Designing an antibody against a tellurite resistance-like domain

An arginine on one of the target's strands formed the landmark of this site. The starting antibody met it with a glutamate and a tyrosine, while other side chains reached a nonpolar patch and an acidic loop. The target was a tellurite resistance-like domain-containing protein from Alphaproteobacteria.

Target sequence: MTTDLPDGIKPYKRTATFSEDTVPAGLLAEHSTKDGVWGLIRIEEGKLRYVVTDPRRASTEVLLTPECEPGVVEPTILHRVEPVGAVRFHVQFLRVADATPFADKDEGGAHDQR

Starting heavy and light variable domains: VH: QVQLQESGPGLVKPSETLSLTCTVSGFSDSNQASHWVRQAPGKGLEWLGVIEIKGFRLYNTPFTSRLTISVDTSKNQFSLKLSSVTAADTAVYYCARGGYESIEHWGQGTLVTVSS VL: EIVLTQSPDFQSVTPKEKVTITCRASQSIDTHLHWYQQKPDQSPKLLIKHASTLLSGIPSRFSGSGSGTDFTLTINSLEAEDAATYYCQQSYNYPFTFGQGTKLEIK

Co-folded model of the target and the binder:
């Protein structure tokens, strides 16, 4: 990803760790975060394909691993993920600290994770 | 092999700004996150904050108003500024690097004393 | 913030004995726990990542176990050079936190 995170960005929510067997169907389909909500896709083990499908961005497909940069999810930008074999990953959600939060409870499938 | 070296003044007056630079040399596959950690004399390790390649920065809660971590990729350096210091900020300061979870590479540490 | 509590704070041990150090997290952190050794006047050194994965070059007498809230570092046959302070660290959530440390001394 070429997009840098904005200054003052703060983590506020983390998903459970997903595997190829537990990743929510919503993440495998085209989806987006709400306005003001950024994400970092962090690979703990294995490989995950990250596909940006939004017409406002260049079509991209990146293979994420524990050794590479995290996948950066821009607010409102359509994307999906695709496990490549066995994988463990989670999503860290972030927003600018003084902004009104627009958290999406449906992101990551396990909103009670903390 | 990655090597990290802290540099900066060892003595800082109360209310002034503590400023340190970490110079990084060598190569490591686990170069995703740069950290500052400190250790007051005789005390445990305290994580201060992180900067990641894509600009993610986060500072530990007590330091959010006083701490700035920055990077200069052209010099292979990252830096710490801690404003409004008191005697409680006297510590050995470590720069460190690793992946997103564990901290694999540590500098040798530099003692900074805050004294009037 | 996730608090890590180590036990014991201090232990005086005889060489060749088995030593067990525990780390308890204030909430489940799955296996996102890492162990460091810090010898006197030295920087911390990563020993074990992700609860149980021993780093290359670390002697096999060191091992780690646990998940959720309870974690253990074991030194099966203590050697004199193992006299150090040991720290656990979690990476489950920011801010990263360390346990308060466990100091081992040789009798």
């Amino acid at each position: 990803m070429t997009t840098d995170l904005p200054d003052g960005i703060k983590p506020y929510k983390r998903t459970a760790t997903f595997s190829e067997d537990t990743v929510p169907a919503g993440l495998l389909a085209e989806h987006s975060t709400k306005d003001g909500v950024w994400g970092l896709i962090r690979i703990e083990e294995g490989k995950l394909r990250y596909v940006v499908t939004d017409p406002r961005r260049a079509s991209t497909e990146v293979l994420l691993t524990p050794e590479c940069e995290p996948g950066v999810v821009e607010p409102t930008i359509l994307h999906r993920v695709e496990p490549v074999g066995a994988v463990r990953f989670h999503v860290q959600f972030l927003r600018v600290a003084d902004a009104t939060p627009f958290a999406d409870k449906d992101e990551g499938g396990a909103h009670d994770q903390r | 092999q990655v090597q990290l070296q802290e540099s900066g003044p060892g003595l800082v007056k109360p209310s002034e700004t503590l400023s340190l630079t970490c110079t990084v040399s060598g190569f490591s596959d686990s170069n995703q996150a740069s950290h500052w950690v400190r250790q007051a004399p005789g005390k445990g390790l305290e994580w201060l904050g992180v900067i990641e390649i894509k600009g993610f920065r986060l500072y530990n809660t007590p330091f959010t108003s006083r701490l700035t971590i920055s990077v200069d990729t052209s010099k292979n350096q990252f830096s710490l500024k801690l404003s409004s210091v008191t005697a409680a900020d006297t510590a050995v300061y470590y720069c460190a690097r690793g992946g997103y979870e564990s901290i694999e590479h540590w500098g040798q540490g530099t003692l900074v004393t805050v004294s009037s | 913030e996730i608090v890590l509590t180590q036990s014991p704070d201090f232990q005086s041990v005889t060489p060749k004995e088995k030593v067990t150090i525990t780390c308890r997290a204030s909430q489940s952190i799955d296996t996102h726990l890492h162990w460091y050794q810090q010898k006197p006047d030295q920087s911390p050194k990563l020993l074990i990542k992700h609860a149980s994965t021993l780093l290359s070059g670390i002697p096999s007498r060191f091992s780690g176990s646990g998940s959720g809230t309870d974690f253990t570092l074991t030194i099966n046959s203590l050697e004199a050079e193992d006299a150090a302070t040991y720290y656990c660290q979690q990476s489950y959530n920011y801010p990263f936190t360390f346990g308060q440390g466990t100091k081992l001394e040789i009798k």

All structures and outcomes here came from computation, with nothing measured by experiment. H: and L: mark the antibody's heavy and light chains, and target residues have no prefix. Numbering runs sequentially along each chain, making the landmark Arg42. Each trial modified the incumbent, the best design up to that point.

The first trial, H:F56L, gave a better predicted binder and became the incumbent. In CDR-H2, the heavy chain's second binding loop, phenylalanine had rested against Leu5, Pro11 and Leu94. Of these, leucine kept only Leu94, while L:Tyr94 gained a hydrogen bond to Arg42. A smaller nonpolar side chain may have let the surrounding interface settle more comfortably.

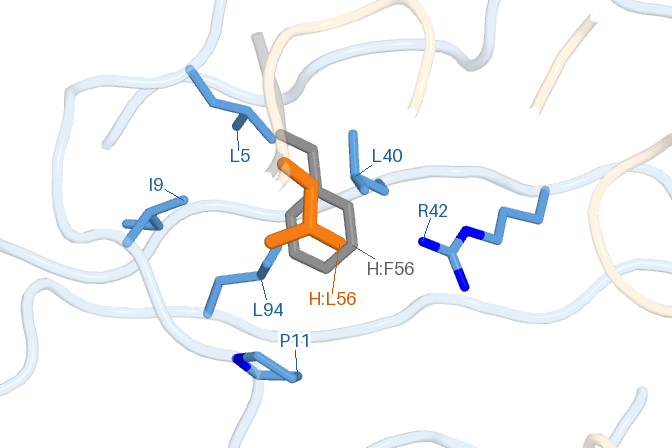
H:F56L near Leu5, Pro11 and Leu94, with the old side chain in gray, the new one in orange and target residues in blue. Here and below, any dashes link polar atoms that lie close in one sampled model; the text counts only contacts that most of the models share.

H:D29E + L:D30T made a poorer predicted binder and was dropped. In CDR-H1, aspartate had packed against Glu67, which the longer glutamate only grazed. In CDR-L1, threonine gave up faint contacts with Thr17 and Arg88, and the backbone hydrogen bond from L:Tyr92 to Arg14 also disappeared. Either change could have been responsible.

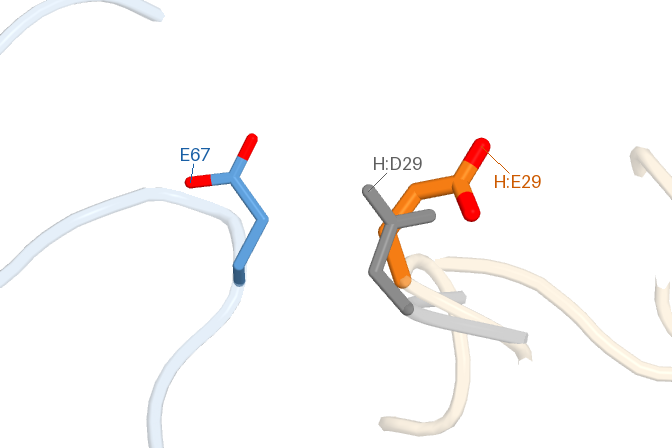
H:D29E beside Glu67.

With H:L56D, the design became a far poorer predicted binder, so leucine stayed. It had leaned on Leu94, whereas the aspartate variant could not be reliably placed on the target. The likely problem was putting a charge, which prefers water, against a nonpolar patch.

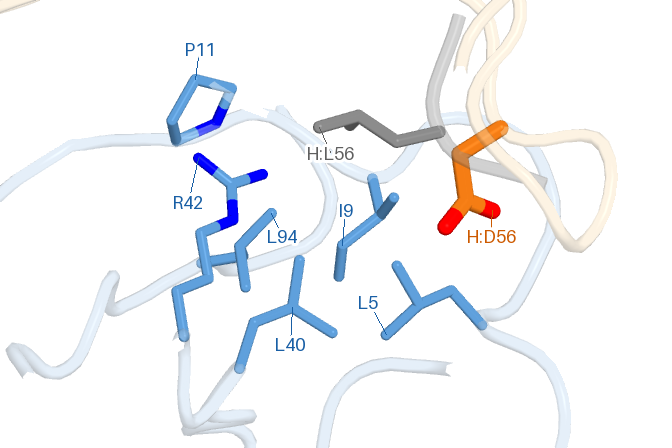
H:L56D overlaid on the earlier design's pose, near Leu5, Ile9, Pro11 and Leu94.

Next came H:G99R + L:H32Q, a better predicted binder, and both changes were kept. Glycine in CDR-H3 had made no lasting contact, but arginine lay against Pro66 and Glu67 and formed a salt bridge with the latter, matching the loop's negative charge. In CDR-L1, glutamine traded histidine's hydrogen bonds to Arg14 and Thr17 for one to Glu44. H:Asn31 also gained hydrogen bonds to the backbone of Pro66 and Cys68, while H:Gln32 and H:Lys54 lost some contacts. Neither change was tested alone.

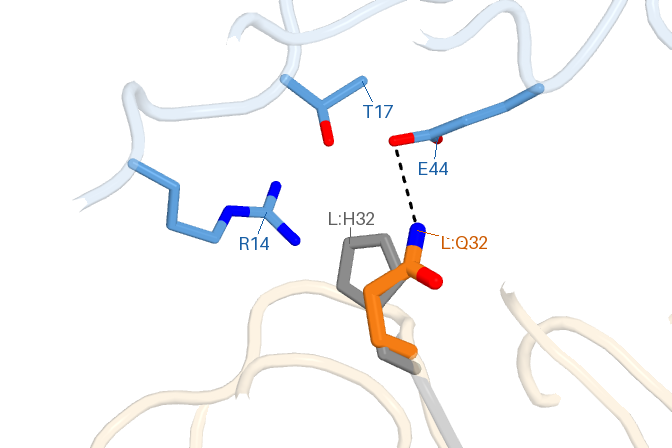
L:H32Q with Arg14, Thr17 and Glu44.

H:S30P was a far poorer predicted binder than the incumbent. This CDR-H1 serine had only brushed Glu67, Cys68 and Glu69, and proline made no stable contact. The larger losses were next door: H:Asp29 left Glu67, and H:Asn31 lost its bonds to Pro66 and Cys68. Proline restricts the backbone and lacks an amide hydrogen, so it probably disturbed the loop shape that positioned those neighbors.

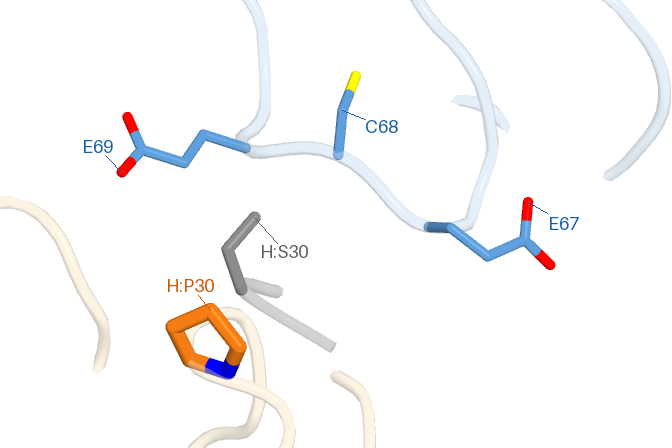
H:S30P facing Glu67, Cys68 and Glu69.

Pairing H:S30E + L:Y94F produced a poorer predicted binder, and the incumbent stood. Glutamate replaced serine's light touch with a backbone-to-backbone hydrogen bond to Glu67, and phenylalanine in CDR-L3 sat more firmly on Pro11 than tyrosine had. However, H:Asn31 lost its bond to Cys68, H:Ile53 left Pro70, and H:Lys54 stopped packing against Leu5. Those losses may have outweighed the local gains.

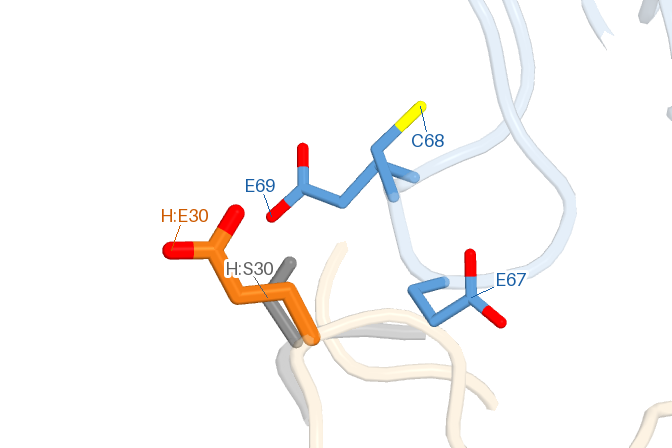
H:S30E alongside Glu67, Cys68 and Glu69.

H:K54R + L:D30E yielded a better predicted binder and took over as incumbent. In CDR-H2, arginine preserved lysine's salt bridge to Glu69 and added hydrogen bonds with the backbone of Thr3 and Leu5. In CDR-L1, aspartate had bonded to the backbone of Thr17. Glutamate kept that bond, added one to the Thr17 side chain, packed against Ala16 and formed a salt bridge with Arg14. Its extra reach plausibly helped, though the gain belonged to the pair.

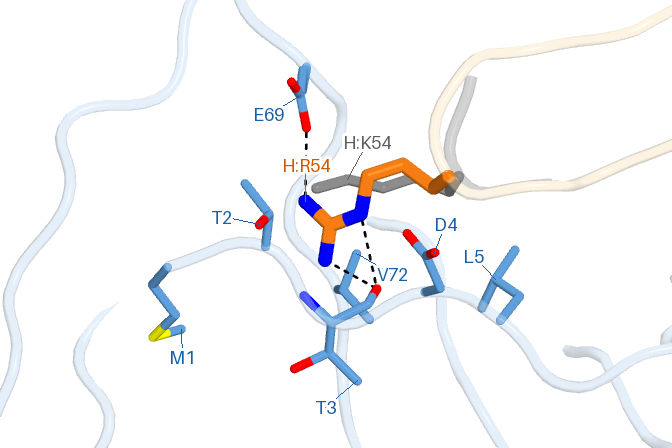
H:K54R among Thr2, Thr3, Leu5, Glu69 and Val72.

L:E30M resulted in a poorer predicted binder, so glutamate remained. Methionine still touched Ala16 but lost the salt bridge to Arg14 and the hydrogen bonds to Thr17. L:Tyr92 and H:Asn31 lost contacts too. Since the side chains are similar in length, this suggested that the acidic group mattered.

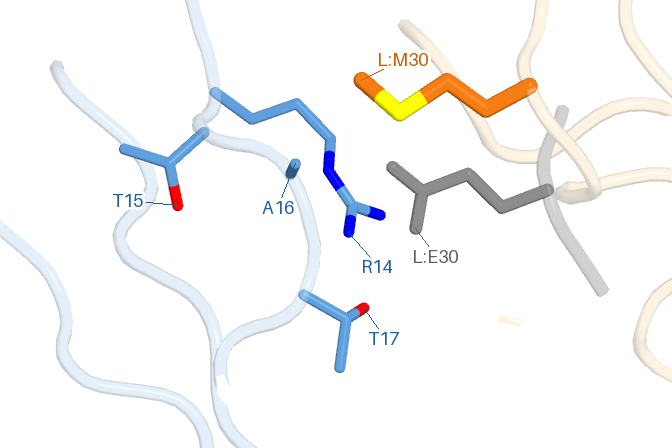
L:E30M with Arg14, Ala16 and Thr17.

The trial of H:I53A + H:L58V delivered a better predicted binder, and both CDR-H2 changes were carried forward. Alanine retained isoleucine's contact with Glu69, while valine held Pro11 and released Lys10. H:Arg54 exchanged contacts near the target's N-terminus for packing against Glu69 and Pro70 and a hydrogen bond to the Pro70 backbone. Trimming bulk may have eased the fit against the acidic loop, though each change's share was unclear.

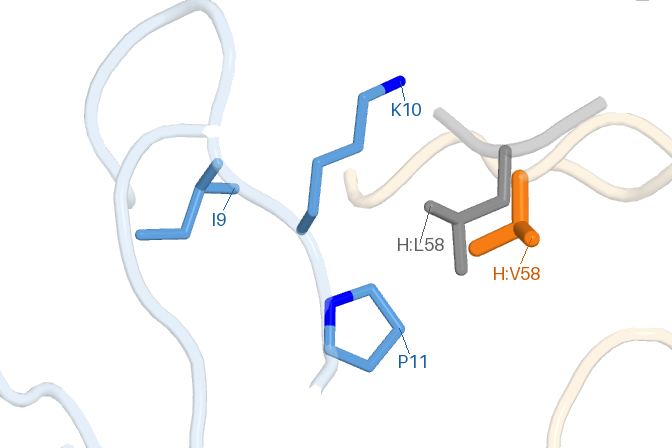
H:L58V near Ile9, Lys10 and Pro11.

H:N31D + L:Y94K turned out a far poorer predicted binder and was discarded. Asparagine in CDR-H1 had nestled against the acidic loop, hydrogen bonding to the backbone from Pro66 to Cys68. Aspartate, negatively charged and lacking asparagine's hydrogen bond donor, held no steady contact, and H:Asp29 and H:Ser30 also let go of Glu67. In CDR-L3, lysine put a positive charge near Arg42, which tyrosine had merely skimmed. Repulsion at either place could explain the drop.

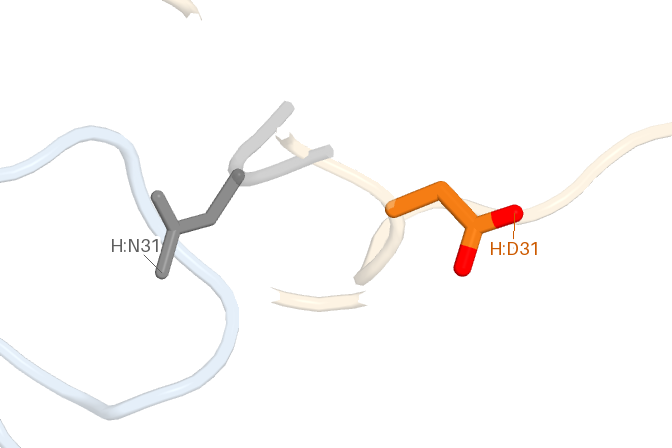
H:N31D with the old binder overlaid on the new pose and no target residue close enough to draw.

H:S30R + H:Y100W left predicted binding about the same, and the incumbent was retained. Arginine made the same backbone bond to Glu67 as serine. In CDR-H3, tryptophan lay against Arg42 as tyrosine had and also reached His90. Elsewhere, H:Asn31 and H:Ala53 lost some contact with the acidic loop, so gains and losses may have cancelled.

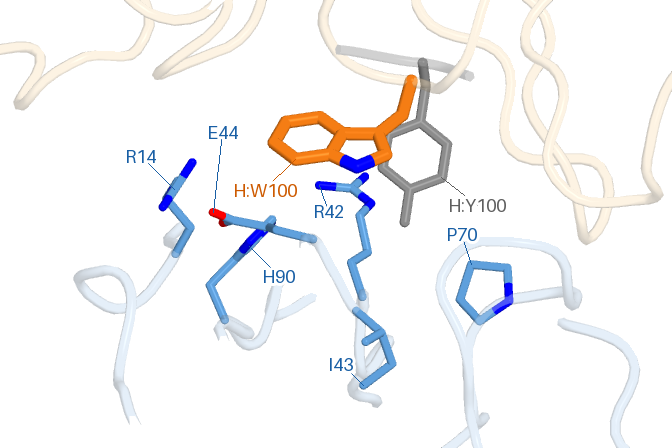
H:Y100W with Arg42, Glu44, Pro70 and His90.

On its own, H:S30K gave a comparable predicted binder and was not adopted. The backbone bond to Glu67 survived again, while H:Asn31 and H:Arg54 shed some contacts. Lysine found no salt bridge despite the nearby glutamates, suggesting that this position worked mainly through its backbone.

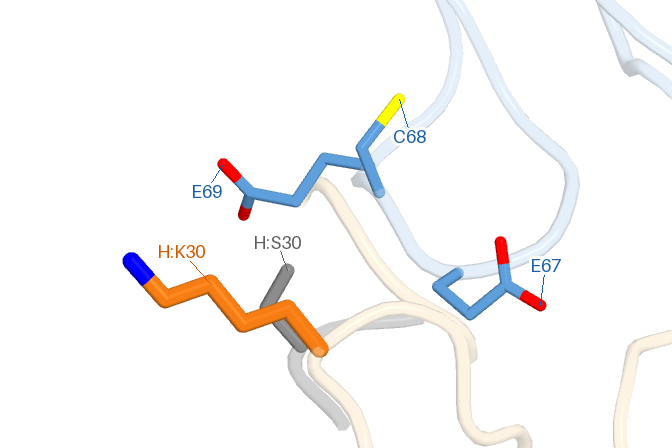
H:S30K next to Glu67, Cys68 and Glu69.

After H:R54V, predicted binding was roughly unchanged, and arginine stayed. Valine gave up the Glu69 salt bridge, the Pro70 hydrogen bond and the Val72 contact, but still packed against Leu5, Glu69 and Pro70 and added Leu40. Nonpolar packing apparently could stand in for the polar interactions here.

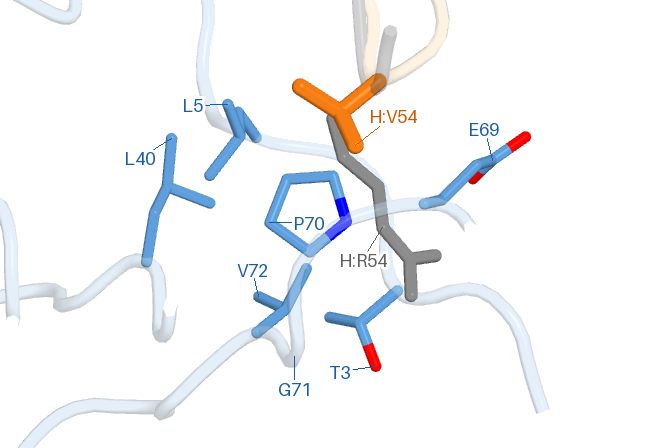
H:R54V among Leu5, Leu40, Glu69, Pro70 and Val72.

H:E52R led to a far poorer predicted binder and was set aside. This CDR-H2 glutamate had formed a salt bridge with Arg42, and with the charge reversed, no dependable model of the complex emerged. An attraction had probably become a repulsion, with added bulk to accommodate as well.

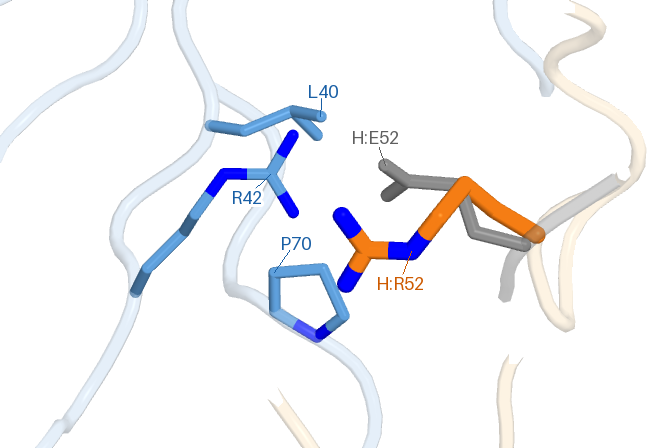
H:E52R overlaid on the earlier design's pose, near Leu40, Arg42 and Pro70.

H:E52D was about level with the incumbent as a predicted binder and did not replace it. The shorter aspartate preserved the salt bridge to Arg42, with some packing rearranged at H:Ala53 and H:Arg54. Charge seemed to matter more than length at this position.

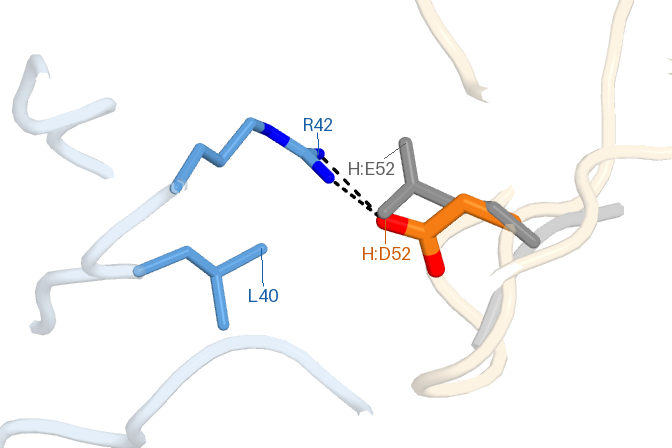
H:E52D beside Leu40 and Arg42.

The best design overall carried H:I53A + H:K54R + H:F56L + H:L58V + H:G99R + L:D30E + L:H32Q. It was a far better predicted binder than the start, with a confidently modelled interface.

Final sequences: VH: QVQLQESGPGLVKPSETLSLTCTVSGFSDSNQASHWVRQAPGKGLEWLGVIEARGLRVYNTPFTSRLTISVDTSKNQFSLKLSSVTAADTAVYYCARGRYESIEHWGQGTLVTVSS VL: EIVLTQSPDFQSVTPKEKVTITCRASQSIETQLHWYQQKPDQSPKLLIKHASTLLSGIPSRFSGSGSGTDFTLTINSLEAEDAATYYCQQSYNYPFTFGQGTKLEIK

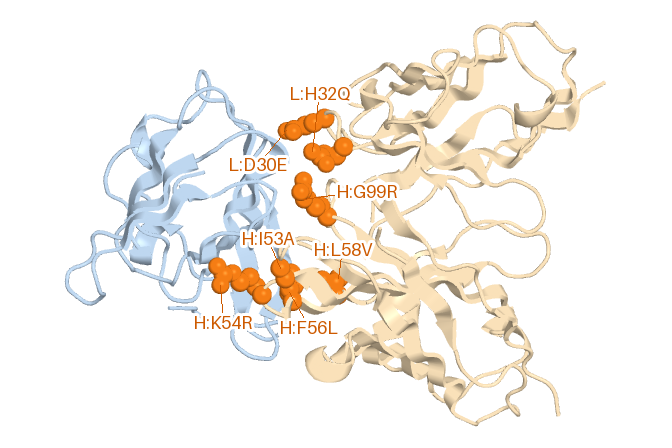
The final complex, with the target in pale blue, the antibody in pale orange and side chains that differ from the start as orange spheres.

For this target, the predictions favored acidic partners for its arginines: glutamate or aspartate at H:52 for Arg42, and glutamate at L:30 for Arg14 and nearby Thr17. An aromatic ring at H:100 also rested on Arg42. The best design held the loop from Pro66 to Glu69 with asparagine at H:31, arginine at H:99 and the backbone of H:30. In CDR-H2, modest nonpolar side chains were preferred, with leucine at H:56 against Ile9 and Leu94, and alanine at H:53 paired with valine at H:58. H:54 accepted either arginine or valine.

The predictions argued against a positive charge at H:52, aspartate at H:56, proline at H:30 and methionine at L:30. They also disfavored combining aspartate at H:31 with lysine at L:94, positions that faced the acidic loop and Arg42 respectively.